Target, a helix-turn-helix type 11 domain-containing protein from Cytophagales (possibly just one domain of it): MSKAMGGLKYFERTKYLLELIEKERTGRPRELAHKLNVSERTIYRIIEELRIHSTNEITFSEEKKSYIFK

Starting design, a 94-residue minibinder: EKSLKEKIKEEMAELIKEIKEILSKFFKKVQKEQGVSISEVNHIQFVLLKFFEMLSLELAKEWKKKLVEALKNGKFEEFLKEFAEFIKKVEENQ

The two are predicted to dock like this:
């Protein structure tokens, strides 16, 4: 039941991350890992998956200390 | 020489890339014309692509045809409902 699609946690976490990116409030990867209760490696993996699948480009802004949509 | 499994995986990857291009073009238009949030359209696109990746190559091709036809006829929301119901059945039968 929870196995397919990586479960609802995966999509809920992804939705929350996309909202944080839109608000420019993710923080750096280590901080984001704490917010999402995952490892920093998992953050890099999720961001790369989002870059691959997203309509909009995702970059990290040093000024905002956040991932952002361009 | 590539195995059959590798050839199917490659063809699936190309199909997913084609579907992404179709969806990206559509959602860029929707973002501009309707003002839907960037996070929302990217979430929907992400979910749809992951659903396509779950399918056999044969089913993914069939649902891609349904997607293209739905976009052509302005019936994207009907497509979403049908596809979600189909995915639910697939998951229930596993």
């Amino acid at each position: 039941m929870s196995k397919a699609m990586g479960g609802l946690k995966y999509f809920e976490r992804t939705k929350y991350l996309l909202e944080l990116i839109e608000k420019e409030r993710t923080g750096r990867p280590r901080e984001l890992a704490h917010k999402l209760n995952v490892s920093e490696r998992t953050i890099y993996r999720i961001i790369e998956e989002l870059r691959i699948h997203s309509t909009n480009e995702i970059t990290f802004s040093e000024e905002k200390k956040s991932y952002i949509f361009k | 020489e590539k195995s059959l499994k590798e050839k199917i995986k490659e063809e699936m990857a190309e199909l997913i890339k084609e579907i992404k291009e179709i969806l990206s073009k559509f959602f860029k238009k929707v973002q501009k014309e309707q003002g839907v949030s960037i996070s929302e359209v990217n979430h929907i696109q992400f979910v749809l692509l992951k659903f396509f990746e779950m399918l056999s190559l044969e089913l993914a091709k069939e649902w891609k045809k349904k997607l293209v036809e739905a976009l052509k006829n302005g019936k994207f929301e009907e497509f979403l409902k049908e596809f979600a119901e189909f995915i639910k059945k697939v998951e229930e039968n596993q």

Nothing was measured in a lab: the structures and the effect of each mutation were all computed predictions.

The site on the target had a largely hydrophobic middle, formed by Tyr10, Phe11, Thr14, Leu18 and Leu50, all in helices. Around it lay the charged Lys15, Glu19, Glu22 and Glu49, the strand residue Phe69, and His53, which led into a polar loop of Ser54, Thr55 and Asn56. The starting binder laid helix 2 across this surface, while helix 1 met the region around the loop. Each step below was made on the template, meaning the best design up to that point.

The first mutation modeled was I38L, and it appeared to leave binding about the same. In binder helix 2, Ile38 rested against target Asn56 and Phe69 and hydrogen bonded to Glu22 through its backbone. Leucine kept that bond and the Phe69 contact but lost Asn56, while binder Asn42 picked up Phe69. A backbone bond needs no particular side chain, which may be why this conservative swap was tolerated. The starting design remained the template.

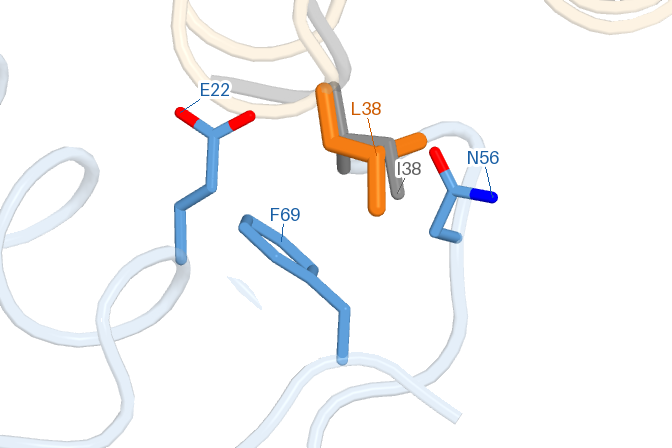
I38L beside target Glu22, Asn56 and Phe69, with the old side chain in gray, the new one in orange and target residues in blue. These views use one predicted model apiece and draw its polar contacts as dashes; the text goes by what most predictions agree on, which may be fewer bonds.

According to the prediction, the S39E variant bound far worse than the template. Binder Ser39, in helix 2, sat against target Leu18, Glu19 and Glu22 and hydrogen bonded to Glu22. The variant could not be placed reliably on the target, so there were no new contacts to read. A longer, negative side chain between two glutamates probably brought both crowding and repulsion.

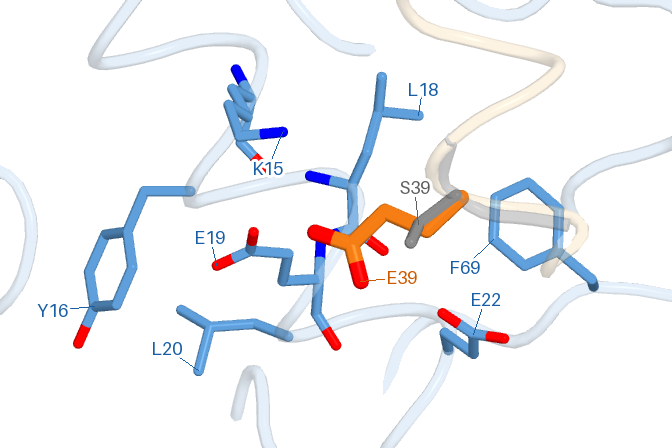
S39E laid onto the template's pose, near target Lys15, Leu18, Glu19 and Glu22.

When the binder underwent N42E, its complex was predicted to form more readily. Asn42 of helix 2 already touched target Leu18 and Ser54, and hydrogen bonded to the backbone of Thr55 and Asn56 and to the Asn56 side chain. Glutamate preserved all of this and also reached target Thr55 and Phe69 for packing, while binder Lys20 gained a bond to the backbone of target Ser54. The extra methylene plausibly seated a good hydrogen bond acceptor more snugly against the loop. This variant became the template.

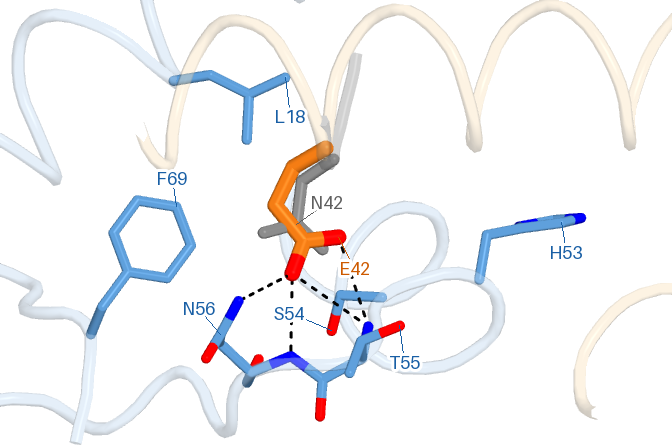
N42E with target Leu18, Ser54, Thr55, Asn56 and Phe69.

Relative to the new template, E40D seemed in the model to strongly disfavor complex formation. Binder Glu40, in helix 2, had no consistent contact with the target, and the variant gave no trustworthy complex, so the contacts did not explain the drop. Aspartate is a poorer helix former than glutamate and may have unsettled the main binding helix.

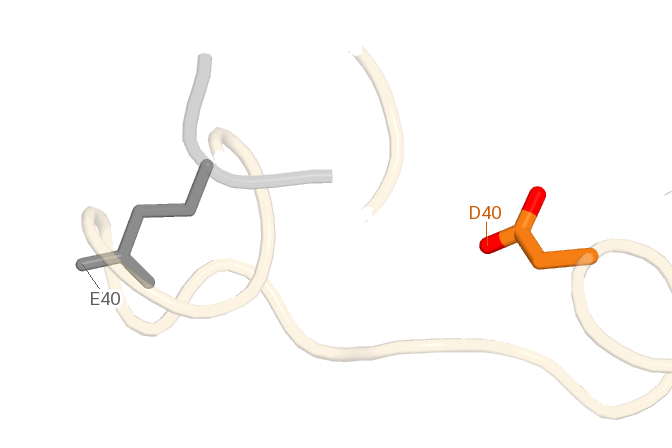
E40D laid onto the template's pose, with no target residue close enough to draw.

E91M was assessed next, and the binder was predicted to underperform the template by a wide margin. Glu91, in binder helix 4, lay against Met1 and Lys3 at the target's N terminus. With methionine, the binding arrangement became uncertain. Losing a negative charge near that positive end of the target could have mattered, although the template showed no salt bridge there.

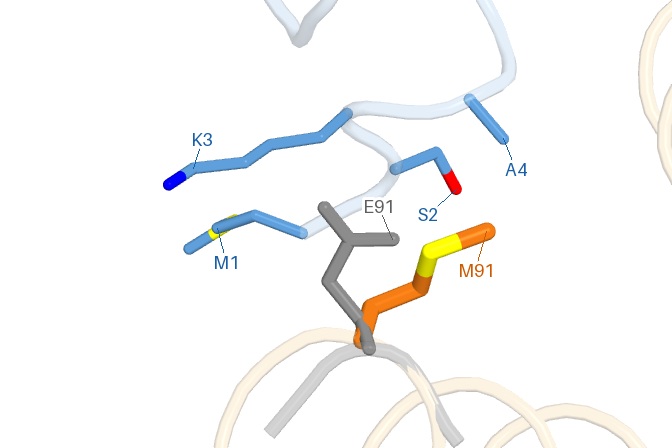
E91M superimposed on the template's pose, beside target Met1, Ser2, Lys3 and Ala4.

The mutation modeled in the following step was F46K, and it appeared to impair binding severely. Binder Phe46 projected from helix 2 into the middle of the site, among target Tyr10, Phe11, Thr14, Glu49, Leu50 and His53. No dependable complex emerged for lysine. It likely gave up the ring's broad packing while putting a charge into mostly nonpolar surroundings.

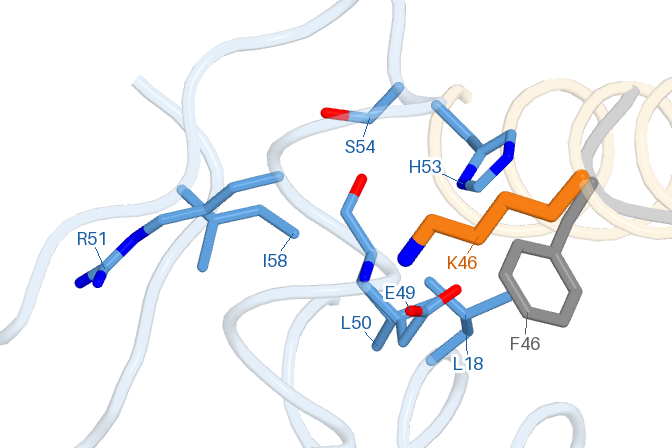
F46K laid onto the template's pose, near target Leu18, Glu49, Leu50 and His53.

The E91Y variant, according to the prediction, bound much worse than the template. In place of the glutamate that met target Met1 and Lys3, the binder had a bulky aromatic ring, and its position on the target was left unresolved. Methionine and tyrosine both removed the charge, so an electrostatic role, either toward the target or within the binder, would fit both results. The peripheral contacts alone hardly accounted for such large losses.

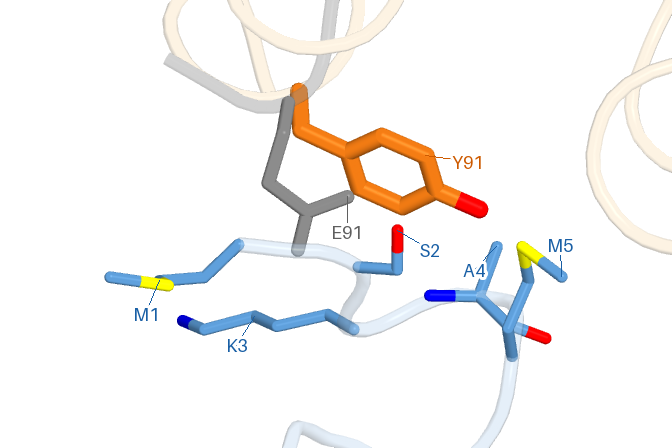
E91Y superimposed on the template's pose, beside target Met1 through Met5.

With K50L in the binder, the complex was expected to form less readily. Lys50 of helix 2 leaned on target Phe11 and made a salt bridge with Glu49. Leucine retained the Phe11 contact but could not pair with the acid. Lysine offers both a hydrocarbon stem and a charged tip, and leucine apparently replaced only the stem.

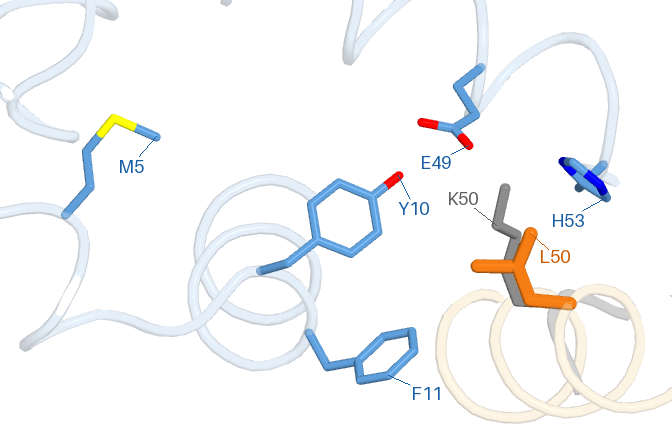
K50L with target Tyr10, Phe11, Glu49 and His53.

Compared with the template, F46N seemed to disfavor the predicted complex heavily. The binder again lost the ring that sat among target Phe11, Thr14, Leu50 and their neighbors, and again had no reliable placement. Asparagine is neutral, so burying a charge could not be the whole story at this position. The simplest reading of both variants was that the pocket needed a large hydrophobic group.

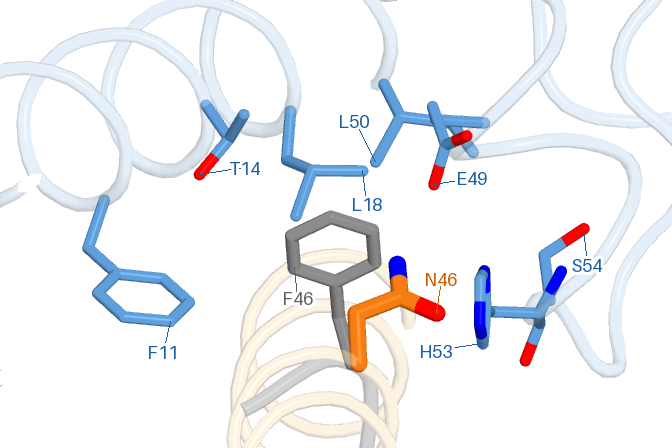
F46N laid onto the template's pose, near target Phe11, Thr14, Leu50 and His53.

When H43Y was assessed, the binder was predicted to outperform the template by a large margin. In the template, His43 of helix 2 touched target Phe11 and Lys15. Tyrosine held both and added Leu18, which histidine had reached in the starting design but no longer did. The larger ring probably covered this nonpolar face of the target helix more fully. H43Y joined N42E in the template.

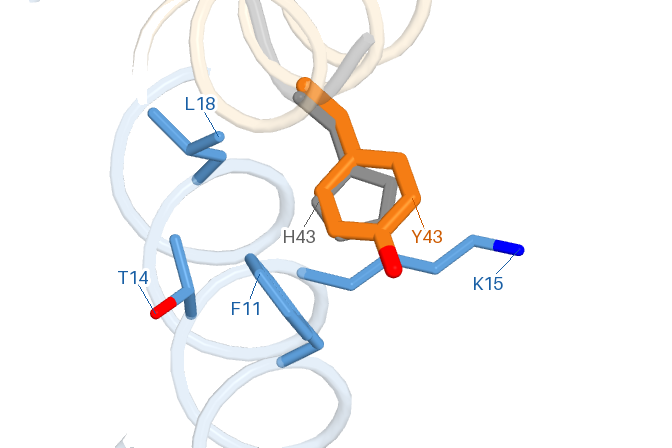
H43Y with target Phe11, Thr14, Lys15 and Leu18.

S24T was modeled on that template, and it appeared to impair binding greatly. Ser24, in binder helix 1, both touched and hydrogen bonded to target Thr55. Threonine stayed in contact but lost the bond, despite having a hydroxyl of its own. Its added methyl may have turned that hydroxyl away, and beta-branched residues also have few comfortable conformations in a helix.

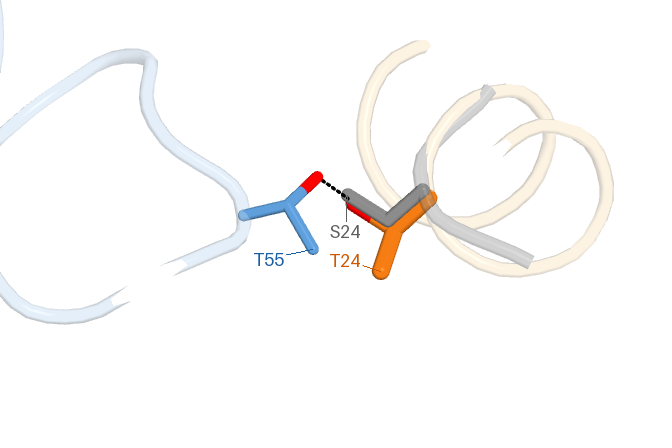
S24T next to target Thr55.

By the prediction, the Q45S variant bound worse than the template. From helix 2, Gln45 hydrogen bonded to the backbone of target His53 and to Thr55, whereas serine kept only the His53 bond. The surroundings shifted too: binder Glu42 gained bonds to target Ser54 and Thr55, and binder Lys20 settled against Ser54, but binder Ser24 lost its bond to Thr55 and binder Lys28 lost touch with that residue. Serine was presumably too short to bridge both partners, and the gains did not compensate.

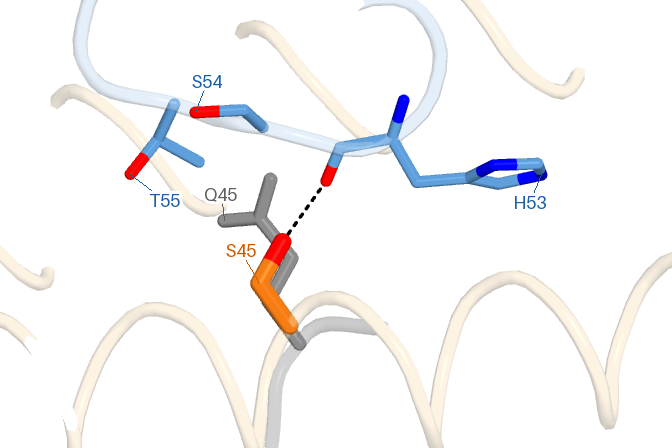
Q45S with target His53, Ser54 and Thr55.

Once the binder underwent E42D, the complex was computed to form far less readily. Aspartate still hydrogen bonded to the target loop and touched Leu18, Ser54 and now Asn56. Missing were glutamate's packing against target Thr55 and Phe69 and the bond from binder Lys20 to the target Ser54 backbone, the very contacts N42E had added. Since both shorter residues, asparagine and aspartate, did worse than glutamate, reach seemed to matter more than charge alone.

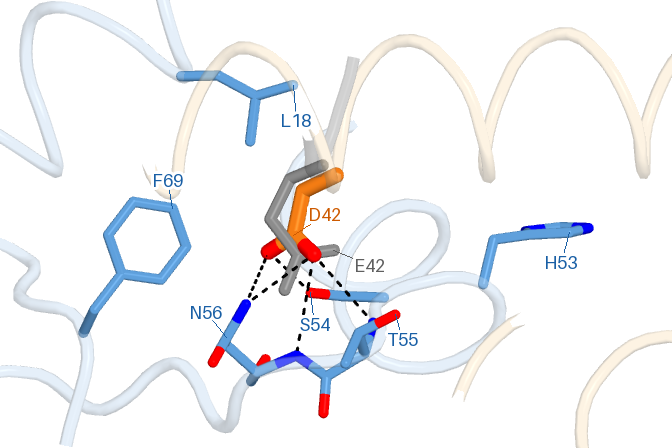
E42D with target Leu18, Ser54, Thr55, Asn56 and Phe69.

Relative to the template, Y43F seemed to leave predicted complex formation about unchanged. Like tyrosine, the binder's phenylalanine covered target Phe11, Lys15 and Leu18, and it also met Thr14. This suggested that the advantage over histidine came from the six-membered ring, with little owed to the hydroxyl. The template kept Tyr43.

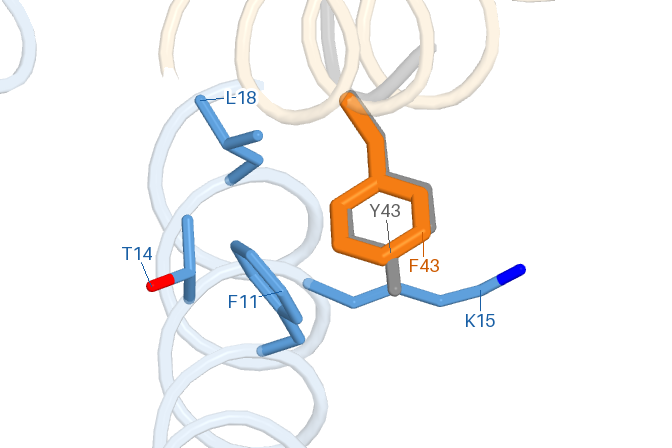
Y43F with target Phe11, Thr14, Lys15 and Leu18.

E53S was then assessed, and the modeled binder underperformed the template. Binder Glu53, farther along helix 2, hydrogen bonded to target His53, while serine made no lasting contact with the target. The shorter side chain most likely could not span the gap.

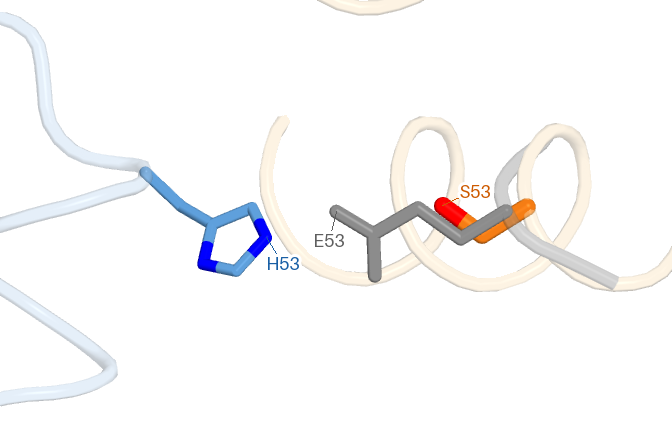
The binder's E53S next to target His53.

What was modeled next was V47F, and it appeared to weaken binding. Val47 of helix 2 rested on target Phe11. Phenylalanine did the same without finding another partner, and binder Glu53 gained packing against target His53. No lost contact explained the decline, though a big ring may have fitted awkwardly where binder Tyr43, Phe46 and Lys50 already surrounded target Phe11.

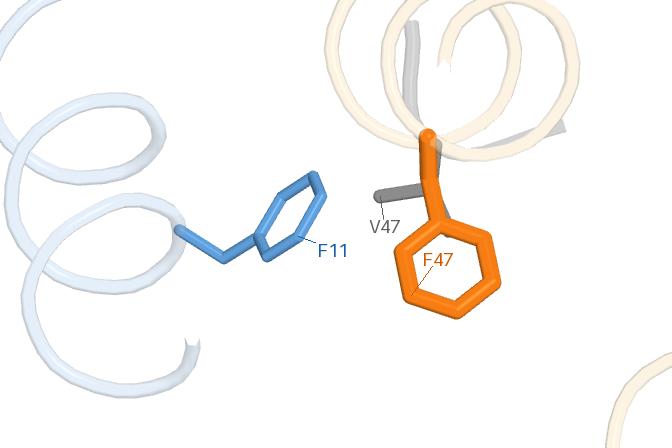
V47F next to target Phe11.

According to the prediction, the S39A variant bound about as well as the template. Alanine stayed against target Leu18, Glu19 and Glu22 but gave up serine's hydrogen bond to Glu22. Taken with S39E, this implied that being small and uncharged mattered more here than the bond did. The template kept Ser39.

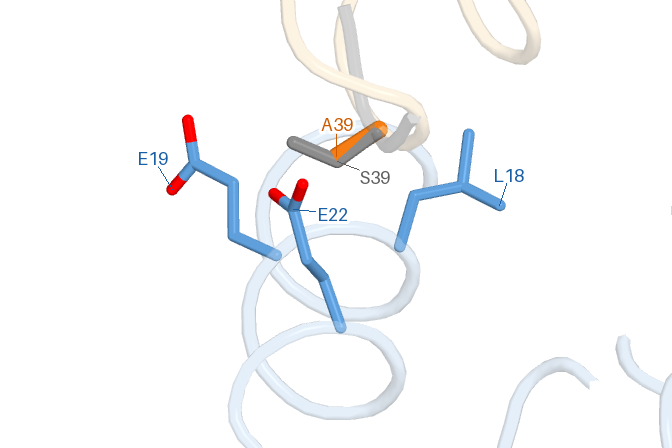
S39A with target Leu18, Glu19 and Glu22.

The best design overall was N42E/H43Y, which had a confidently modeled interface and was predicted to bind far better than the start: EKSLKEKIKEEMAELIKEIKEILSKFFKKVQKEQGVSISEVEYIQFVLLKFFEMLSLELAKEWKKKLVEALKNGKFEEFLKEFAEFIKKVEENQ

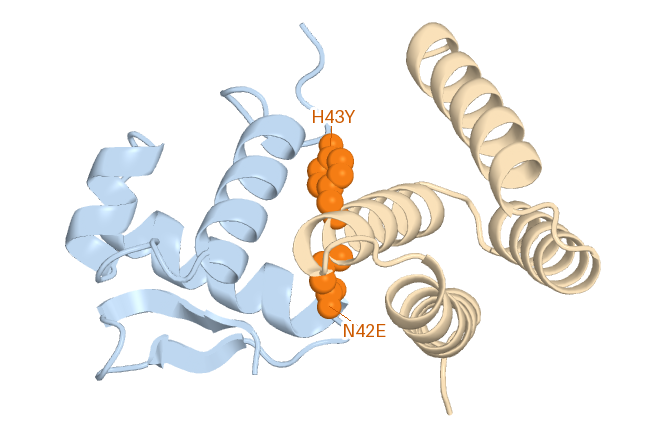
The whole final complex, with the target in pale blue, the binder in pale orange and the N42E/H43Y side chains as orange spheres.

For this target, the predictions favored a binder helix with aromatic rings over the hydrophobic middle: Phe46 in the central pocket, and tyrosine or phenylalanine at 43 across target Phe11, Lys15 and Leu18. They also favored polar side chains of well-matched length around the edge. Binder Glu42, Gln45 and Ser24 held the target loop around Thr55, binder Lys50 paired with target Glu49, and binder Glu53 bonded to target His53. Smaller residues suited binder positions 39 (serine or alanine) and 47 (valine), while 38 accepted isoleucine or leucine.

The predictions argued against a polar or charged residue at 46, glutamate at 39 facing the target's own acids, extra bulk at 24 or 47, shorter side chains at 42, 45 or 53, and giving up the salt bridge at 50. They also favored leaving binder Glu40 and Glu91 alone, even though neither was part of the final interface.